Shaping a minibinder against a carboxypeptidase regulatory-like domain

The starting design is an 85-residue minibinder that sets its strands and their connecting loops against a carboxypeptidase regulatory-like domain-containing protein from Armatimonas. All structures here are computer models of the pair, and the outcomes are predictions drawn from them, not measurements.

Target sequence: MVSIKVVSEATGSVVRGSRVVVYSGGNHVQYTDDKGLAHFEDVSPGSHTVYIDGKEKGVLYLSGITPVYI

Starting design: MKRKYKDFELSPKNRVVYVEFYERKDLEKLLNKVIAKGLLPLILSISIEIDEMTGYPYISFLQETDEDYEEVMRFVIEVLEKMNQ

Computed backbone of the complex, before any changes:
């Protein structure tokens, strides 16, 4: 399992309800919860292509909780 | 094409209703119907984006409570079903 925490650069606050896509043998889609976290049960630690709210963030190394700024 | 929306996703856990359209005009139609139904007070935020992976526009509705999610979700499904007629 890996998790992504979505944080606004402008406010420093977590972002609820963001659509997060992680590529791992296919696209895995999760929405951020009230703590700004998207949990991907079927994604192993490693490098994955990530999209947040339709914007490509590129290939990111994901392990545990990884903060990503939008 | 028979269906005007490309895809939709429901996240009851996070109280999000998401719809991806082939054309922006149909996204705007859904949004206008949601507004006309008086559902805006039930919606915490609305996101309208172009998905860079697919090139298609989408709209998502975030609700604060499970009850608001259920009401918005049911209405959106109703609208999408009528669009396929």
């Amino acid at each position: 399992m890996v998790s992504i925490k979505v944080v606004s650069e402008a406010t420093g606050s977590v972002v609820r309800g963001s659509r997060v896509v992680v590529y791992s043998g296919g696209n895995h889609v999760q929405y951020t919860d009230d703590k700004g976290l998207a949990h991907f049960e079927d994604v192993s630690p490693g490098s994955h292509t990530v999209y947040i709210d339709g914007k490509e963030k590129g290939v990111l190394y994901l392990s545990g909780i990884t903060p990503v700024y939008i | 094409m028979k269906r005007k929306y490309k895809d939709f996703e429901l996240s009851p856990k996070n109280r999000v209703v998401y719809v991806e359209f082939y054309e922006r005009k149909d996204l705007e139609k859904l949004l206008n119907k949601v507004i006309a139904k008086g559902l805006l007070p039930l919606i915490l935020s609305i996101s309208i984006e172009i998905d860079e992976m697919t090139g298609y526009p989408y709209i998502s509705f975030l609700q604060e409570t499970d009850e608001d999610y259920e009401e918005v979700m049911r209405f959106v499904i109703e609208v999408l079903e009528k669009m396929n007629q």

Binder E9, S11, N14 and V16 gather around target Y31. Binder E9 and D51 form salt bridges with target R19, while binder R15, E49 and E64 pair with target D34, K55 and R16, respectively. Binder E52 and Y58 hold the target's stretch from D53 to E56. Every substitution is in the binder, and each variant is compared with the baseline, the best design so far.

1. Problem: What does S45R do in the third strand? Solution: It is predicted to be harmless, with no real gain, and the baseline stays. The serine has no steady partner, whereas arginine hydrogen-bonds to the backbone of target R16 and G17. An added contact need not improve a design.

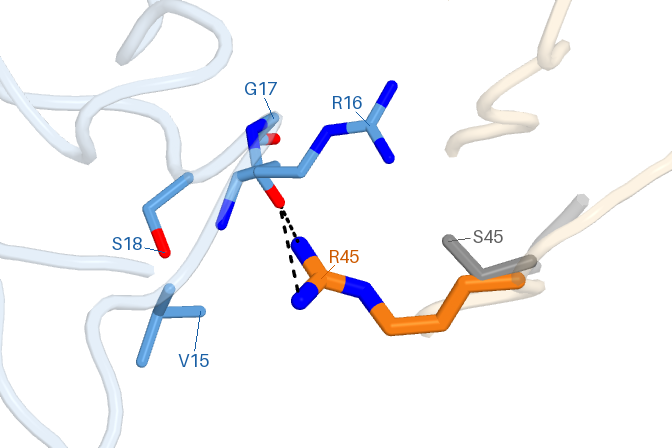
S45R near target R16 and G17, with the old side chain gray, the new one orange and target residues blue. Dashes in these pictures mark polar contacts in a single prediction; the text counts only contacts that most of the models share.

2. Problem: How does V16I/L62R fare, in the second and fourth strands? Solution: The pair is predicted to be harmful and is dropped. Isoleucine keeps target Y31 and adds G17, but arginine gives up most of leucine's packing against target R16 and G17. The binder's R15 and E64 salt bridges also disappear. Repulsion from target R16 may contribute, though neither substitution is tested alone.

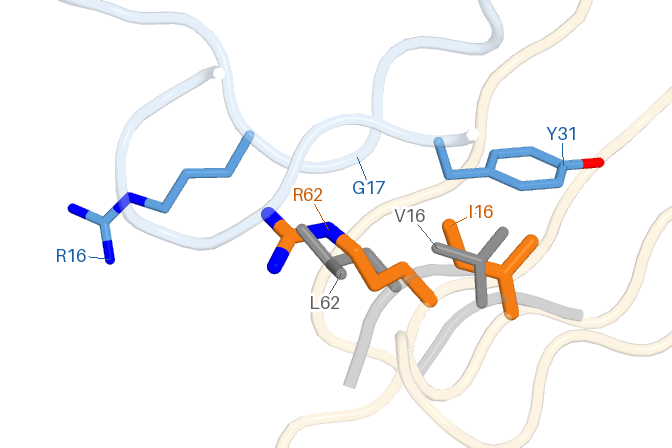
V16I/L62R with target R16, G17 and Y31.

3. Problem: What follows from E9A/Y58Q, in the first and fourth strands? Solution: The prediction is very harmful, and the model cannot place the binder reliably. Alanine can neither pair with target R19 nor hydrogen-bond to Y31, and glutamine lacks the ring that lay against target D53. Either loss could matter.

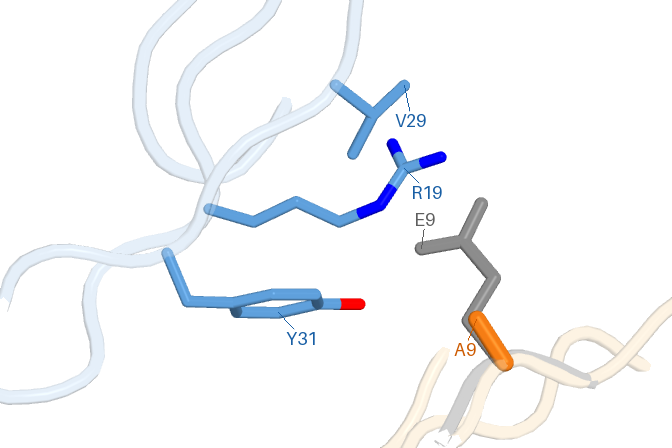
E9A, overlaid on the baseline's pose, with target R19, V29 and Y31.

4. Problem: What about D51S/E52T, where the third strand enters a loop? Solution: This variant is predicted to be severely harmful. Serine loses the salt bridge to target R19. Threonine still hydrogen-bonds to the backbone of target G54 and E56 but no longer packs against G54 and K55. Binder M53 and Y58 lose contacts too, suggesting that the surrounding patch loosens.

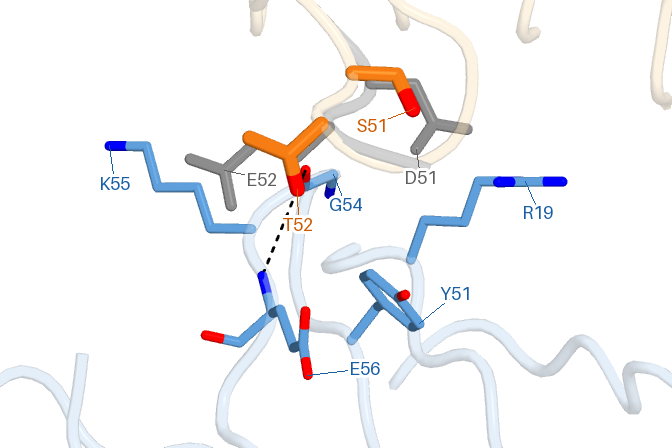
D51S/E52T with target R19, G54, K55 and E56.

5. Problem: How does S11D/D51A, in the first and third strands, compare? Solution: It is predicted to be harmful, so the baseline stands. Aspartate rests against target Y31 as serine did. Alanine forfeits the pairing with target R19, and binder Y58 loses its hydrogen bond to target G54. The visible losses point toward D51A, without isolating it.

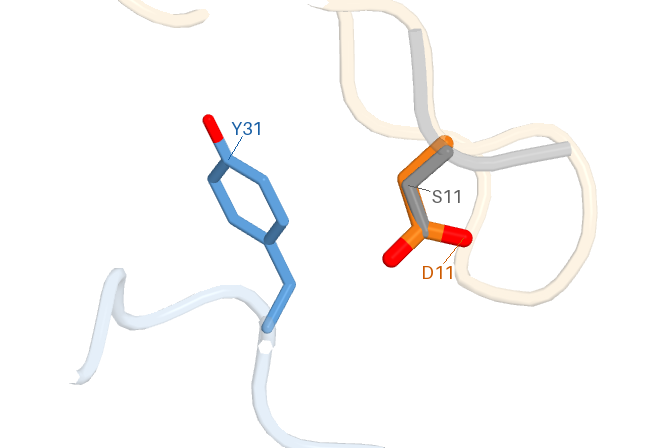
S11D beside target Y31.

6. Problem: What happens with the loop substitution E64V? Solution: A harmful effect is predicted. Glutamate forms a salt bridge with target R16, which the uncharged valine only grazes. Binder R15 also loses target D34, so the acid probably steadies a small network of charges.

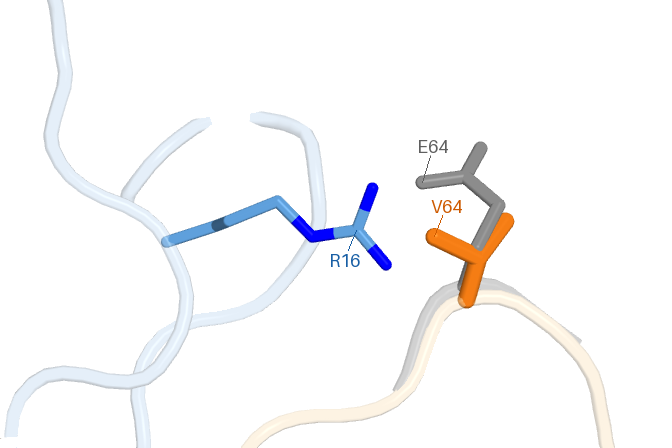
E64V beside target R16.

7. Problem: What comes of Y58W/N84D, in the fourth strand and near the C-terminus? Solution: The pair is predicted to be helpful and becomes the baseline. Tryptophan stays against target D53 but gives up tyrosine's hydrogen bonds to the backbone of D53 and G54, and binder M53 loses target V21. Position 84 has no steady target contact either way. The broader ring may fit better, but the contacts do not explain the gain.

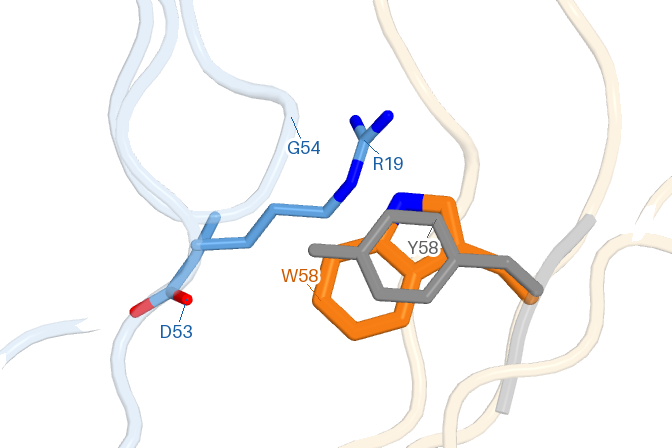
Y58W with target R19, D53 and G54.

8. Problem: How do the loop substitutions N14Y/E64D turn out? Solution: Together they are predicted to be very harmful. Tyrosine still packs against target Y31 but trades asparagine's bond to that residue's backbone for one to target Q30. Aspartate keeps the salt bridge to target R16, and binder Q63 gains a backbone bond there, yet binder R15 loses target D34. A bulkier ring or a shorter acid could each disturb the fit.

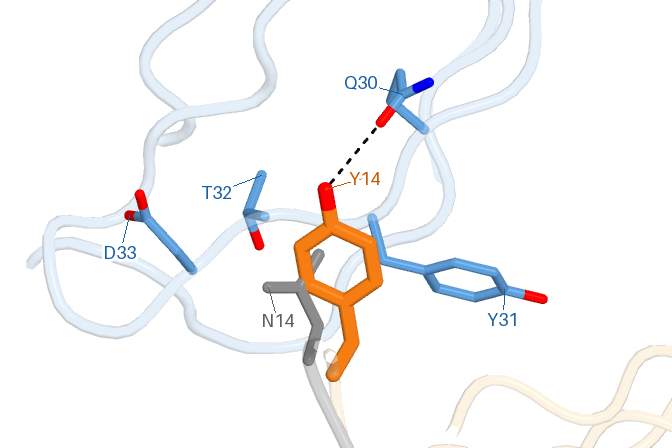
N14Y with target Q30, Y31, T32 and D33.

9. Problem: What does E9K do in the first strand? Solution: It is predicted to be severely harmful, leaving no trustworthy binding arrangement. The glutamate engages target R19 and Y31. Lysine reverses that charge, and probably repels the arginine.

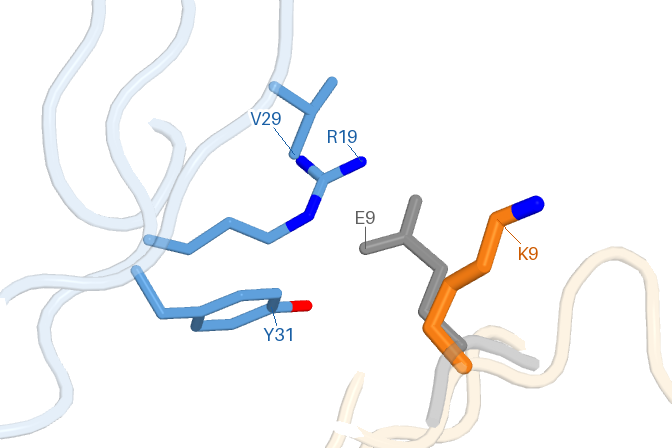
E9K with target R19, V29 and Y31.

10. Problem: How does R15L/D51N fare, in the second and third strands? Solution: The variant is predicted to be harmful. Leucine removes a positive charge near target R16 but also the salt bridge to target D34, and binder E64 lets go of R16. Position 51, by now only brushing target R19 and G54, does the same as asparagine. The lost charge pairs seem the likelier cause.

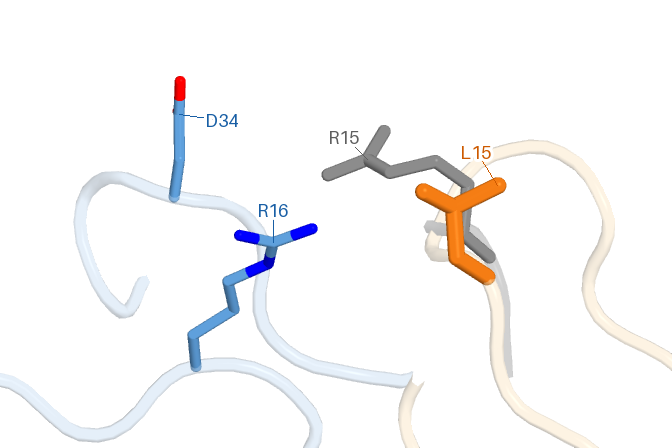
R15L with target R16 and D34.

11. Problem: What about E49Y/L62K, in the third and fourth strands? Solution: This combination is predicted to be highly harmful, and its placement on the target is uncertain. Tyrosine cannot replace glutamate's salt bridge to target K55, while lysine brings positive charge to where leucine lay against target R16 and G17. Their separate effects are unknown.

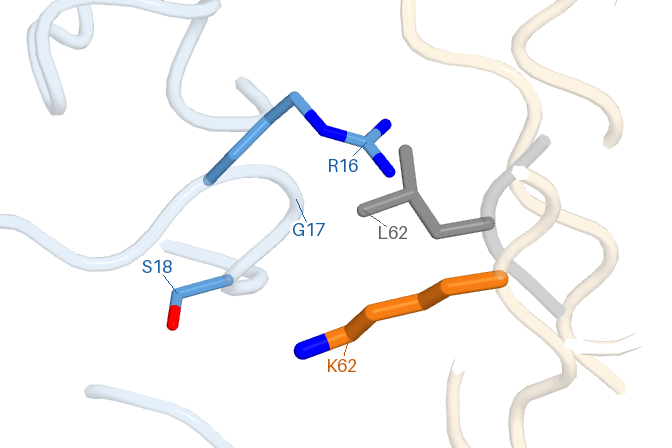
L62K with target R16, G17 and S18.

12. Problem: What results from E52L/W58F, in a loop and the fourth strand? Solution: The predicted effect is very harmful. Leucine retains the backbone bond to target G54 and contact with K55, but its nonpolar side chain cannot hydrogen-bond to the backbone of E56. Phenylalanine still meets target D53 with a smaller ring. Binder D51 gains packing on target G54, while binder L62 loses target G17.

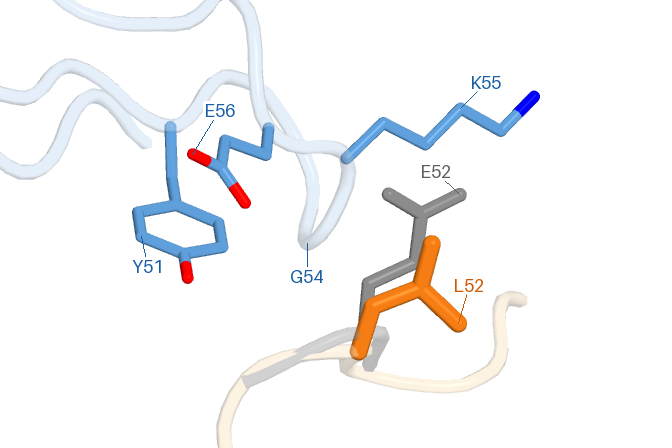
E52L with target Y51, G54, K55 and E56.

13. Problem: How does E9Q compare in the first strand? Solution: It is predicted to be harmful. Glutamine preserves the hydrogen bond to target Y31 but loses the salt bridge to R19, which binder D51 picks up. Since shape barely changes, the negative charge itself appears to matter at position 9.

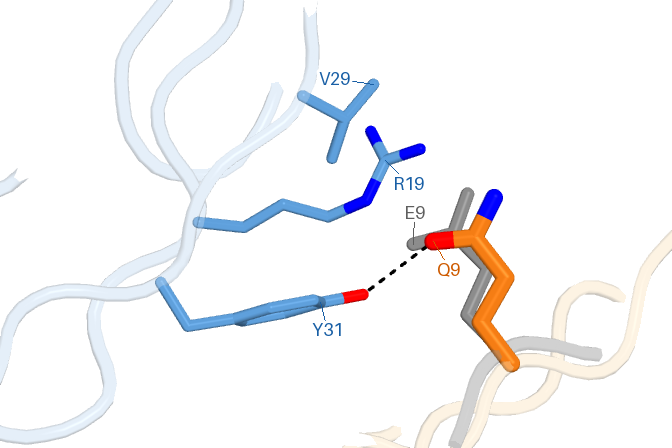
E9Q with target R19, V29 and Y31.

14. Problem: What does the loop substitution E52P do? Solution: It is predicted to be severely harmful, and no dependable complex emerges. Glutamate lies along target G54 and K55, hydrogen-bonding to the backbone of G54 and E56. Proline lacks both the polar side chain and a backbone NH, and its ring may distort the loop.

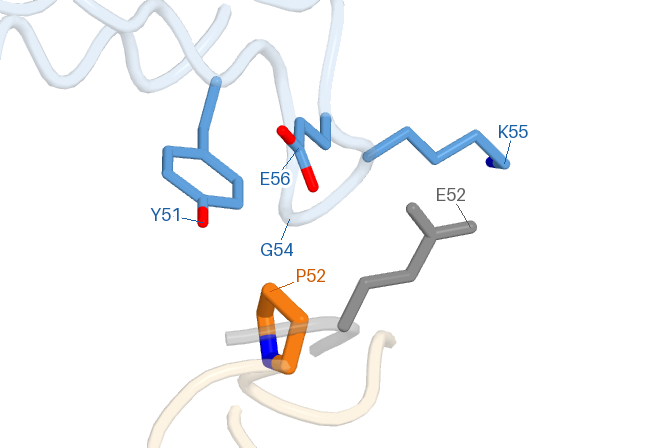
E52P with target Y51, G54, K55 and E56.

15. Problem: What happens with F8Y/S11D, both in the first strand? Solution: This pair is predicted to be helpful and is carried forward. Neither residue at position 8 contacts the target steadily, and aspartate packs against target Y31 just as serine does, so the contacts leave the gain unexplained. S11D also appeared in variant 5, a reminder that a pair's outcome need not describe each member.

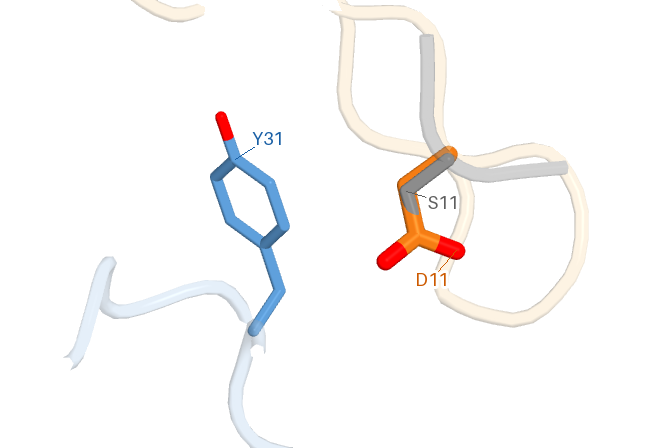
S11D beside target Y31.

16. Problem: How does D11Q/D51Q fare, in the first and third strands? Solution: The prediction is very harmful. Position 11 stays against target Y31, and position 51 still only skims target R19 and G54. Binder N14 swaps packing on target D33 for a bond to the T32 backbone, binder E49 gains packing on target K55, and binder L62 loses target G17. Removing both acids may weaken attraction to this arginine-bearing surface.

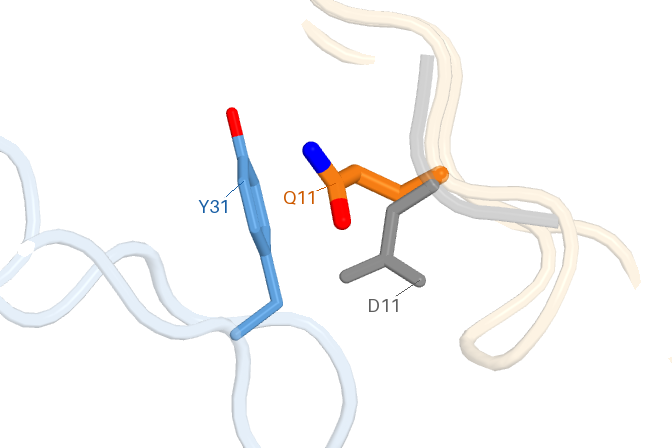
D11Q beside target Y31.

17. Problem: What about D11F/E64W, in the first strand and a loop? Solution: These are predicted to be highly harmful, with the binder's position left unresolved. Phenylalanine may crowd target Y31, and tryptophan cannot keep glutamate's salt bridge to target R16. The latter echoes E64V, although bulk at either site could contribute.

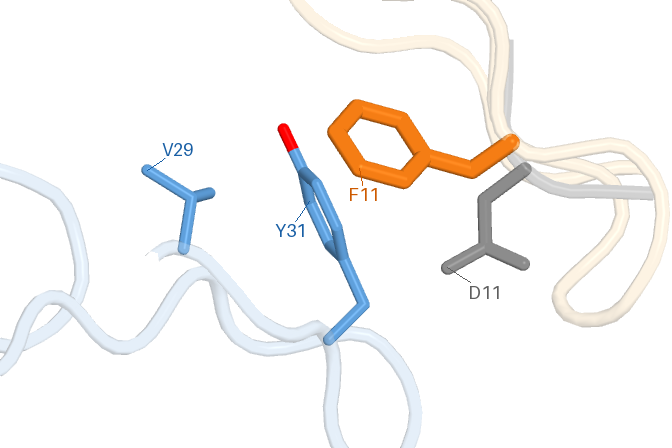
D11F with target V29 and Y31.

18. Problem: What follows from D11S/T65K, in the first strand and a loop? Solution: The variant is predicted to be harmful. Serine keeps the packing on target Y31, and position 65 has no lasting target contact before or after. The contacts offer no explanation, but both substitutions make the binder more positive, which may suit this surface poorly.

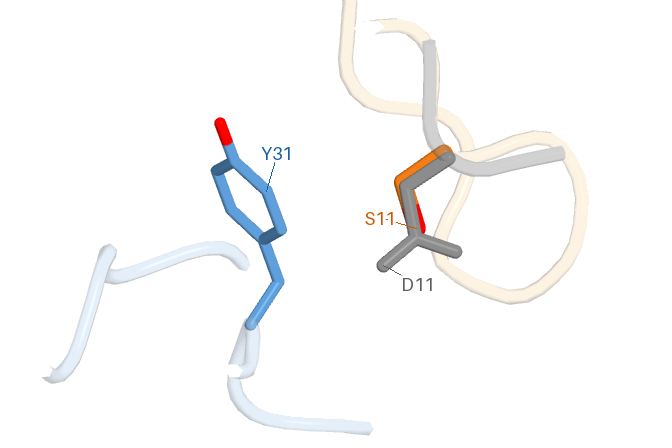
D11S beside target Y31.

19. Problem: What does Y18W do in the second strand? Solution: It is predicted to be helpful and becomes the baseline. Tyrosine packs against target R19, whereas tryptophan spans both R19 and Y31. The wider ring plausibly joins these neighboring contact sites into a snugger surface.

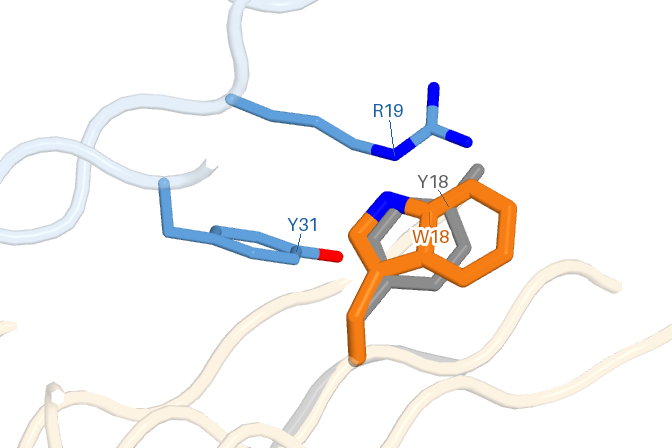
Y18W with target R19 and Y31.

The best design overall carries F8Y/S11D/Y18W/Y58W/N84D. It is predicted to be far better than the start, and its interface is modelled with confidence.

Final design: MKRKYKDYELDPKNRVVWVEFYERKDLEKLLNKVIAKGLLPLILSISIEIDEMTGYPWISFLQETDEDYEEVMRFVIEVLEKMDQ

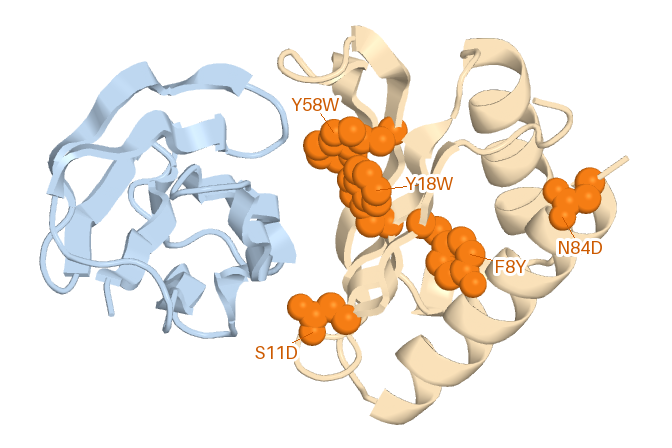
The final complex, with the target pale blue, the binder pale orange and side chains that differ from the start as orange spheres.

The predictions favor a binder that covers target R19 and Y31 with an acid at position 9 and tryptophan at 18, and meets target R16 with glutamate at 64. Binder E52 suits the target's G54 to E56 stretch, where proline is strongly disfavored. Each of these positions is tested by a single substitution.

With less certainty, because the evidence comes from pairs, the predictions favor tryptophan at binder position 58 against target D53, aspartate at 11 and asparagine at 14 beside target Y31, and leucine at 62 against target R16 and G17. They also support keeping binder R15 for target D34, binder E49 for target K55, and binder D51. Binder M53 supplies packing against target V21, N27 and Y51 but is never varied. What they discourage is stripping away the interface's acids, placing positive charge at binder positions 9 or 62, and disturbing the loop at 52.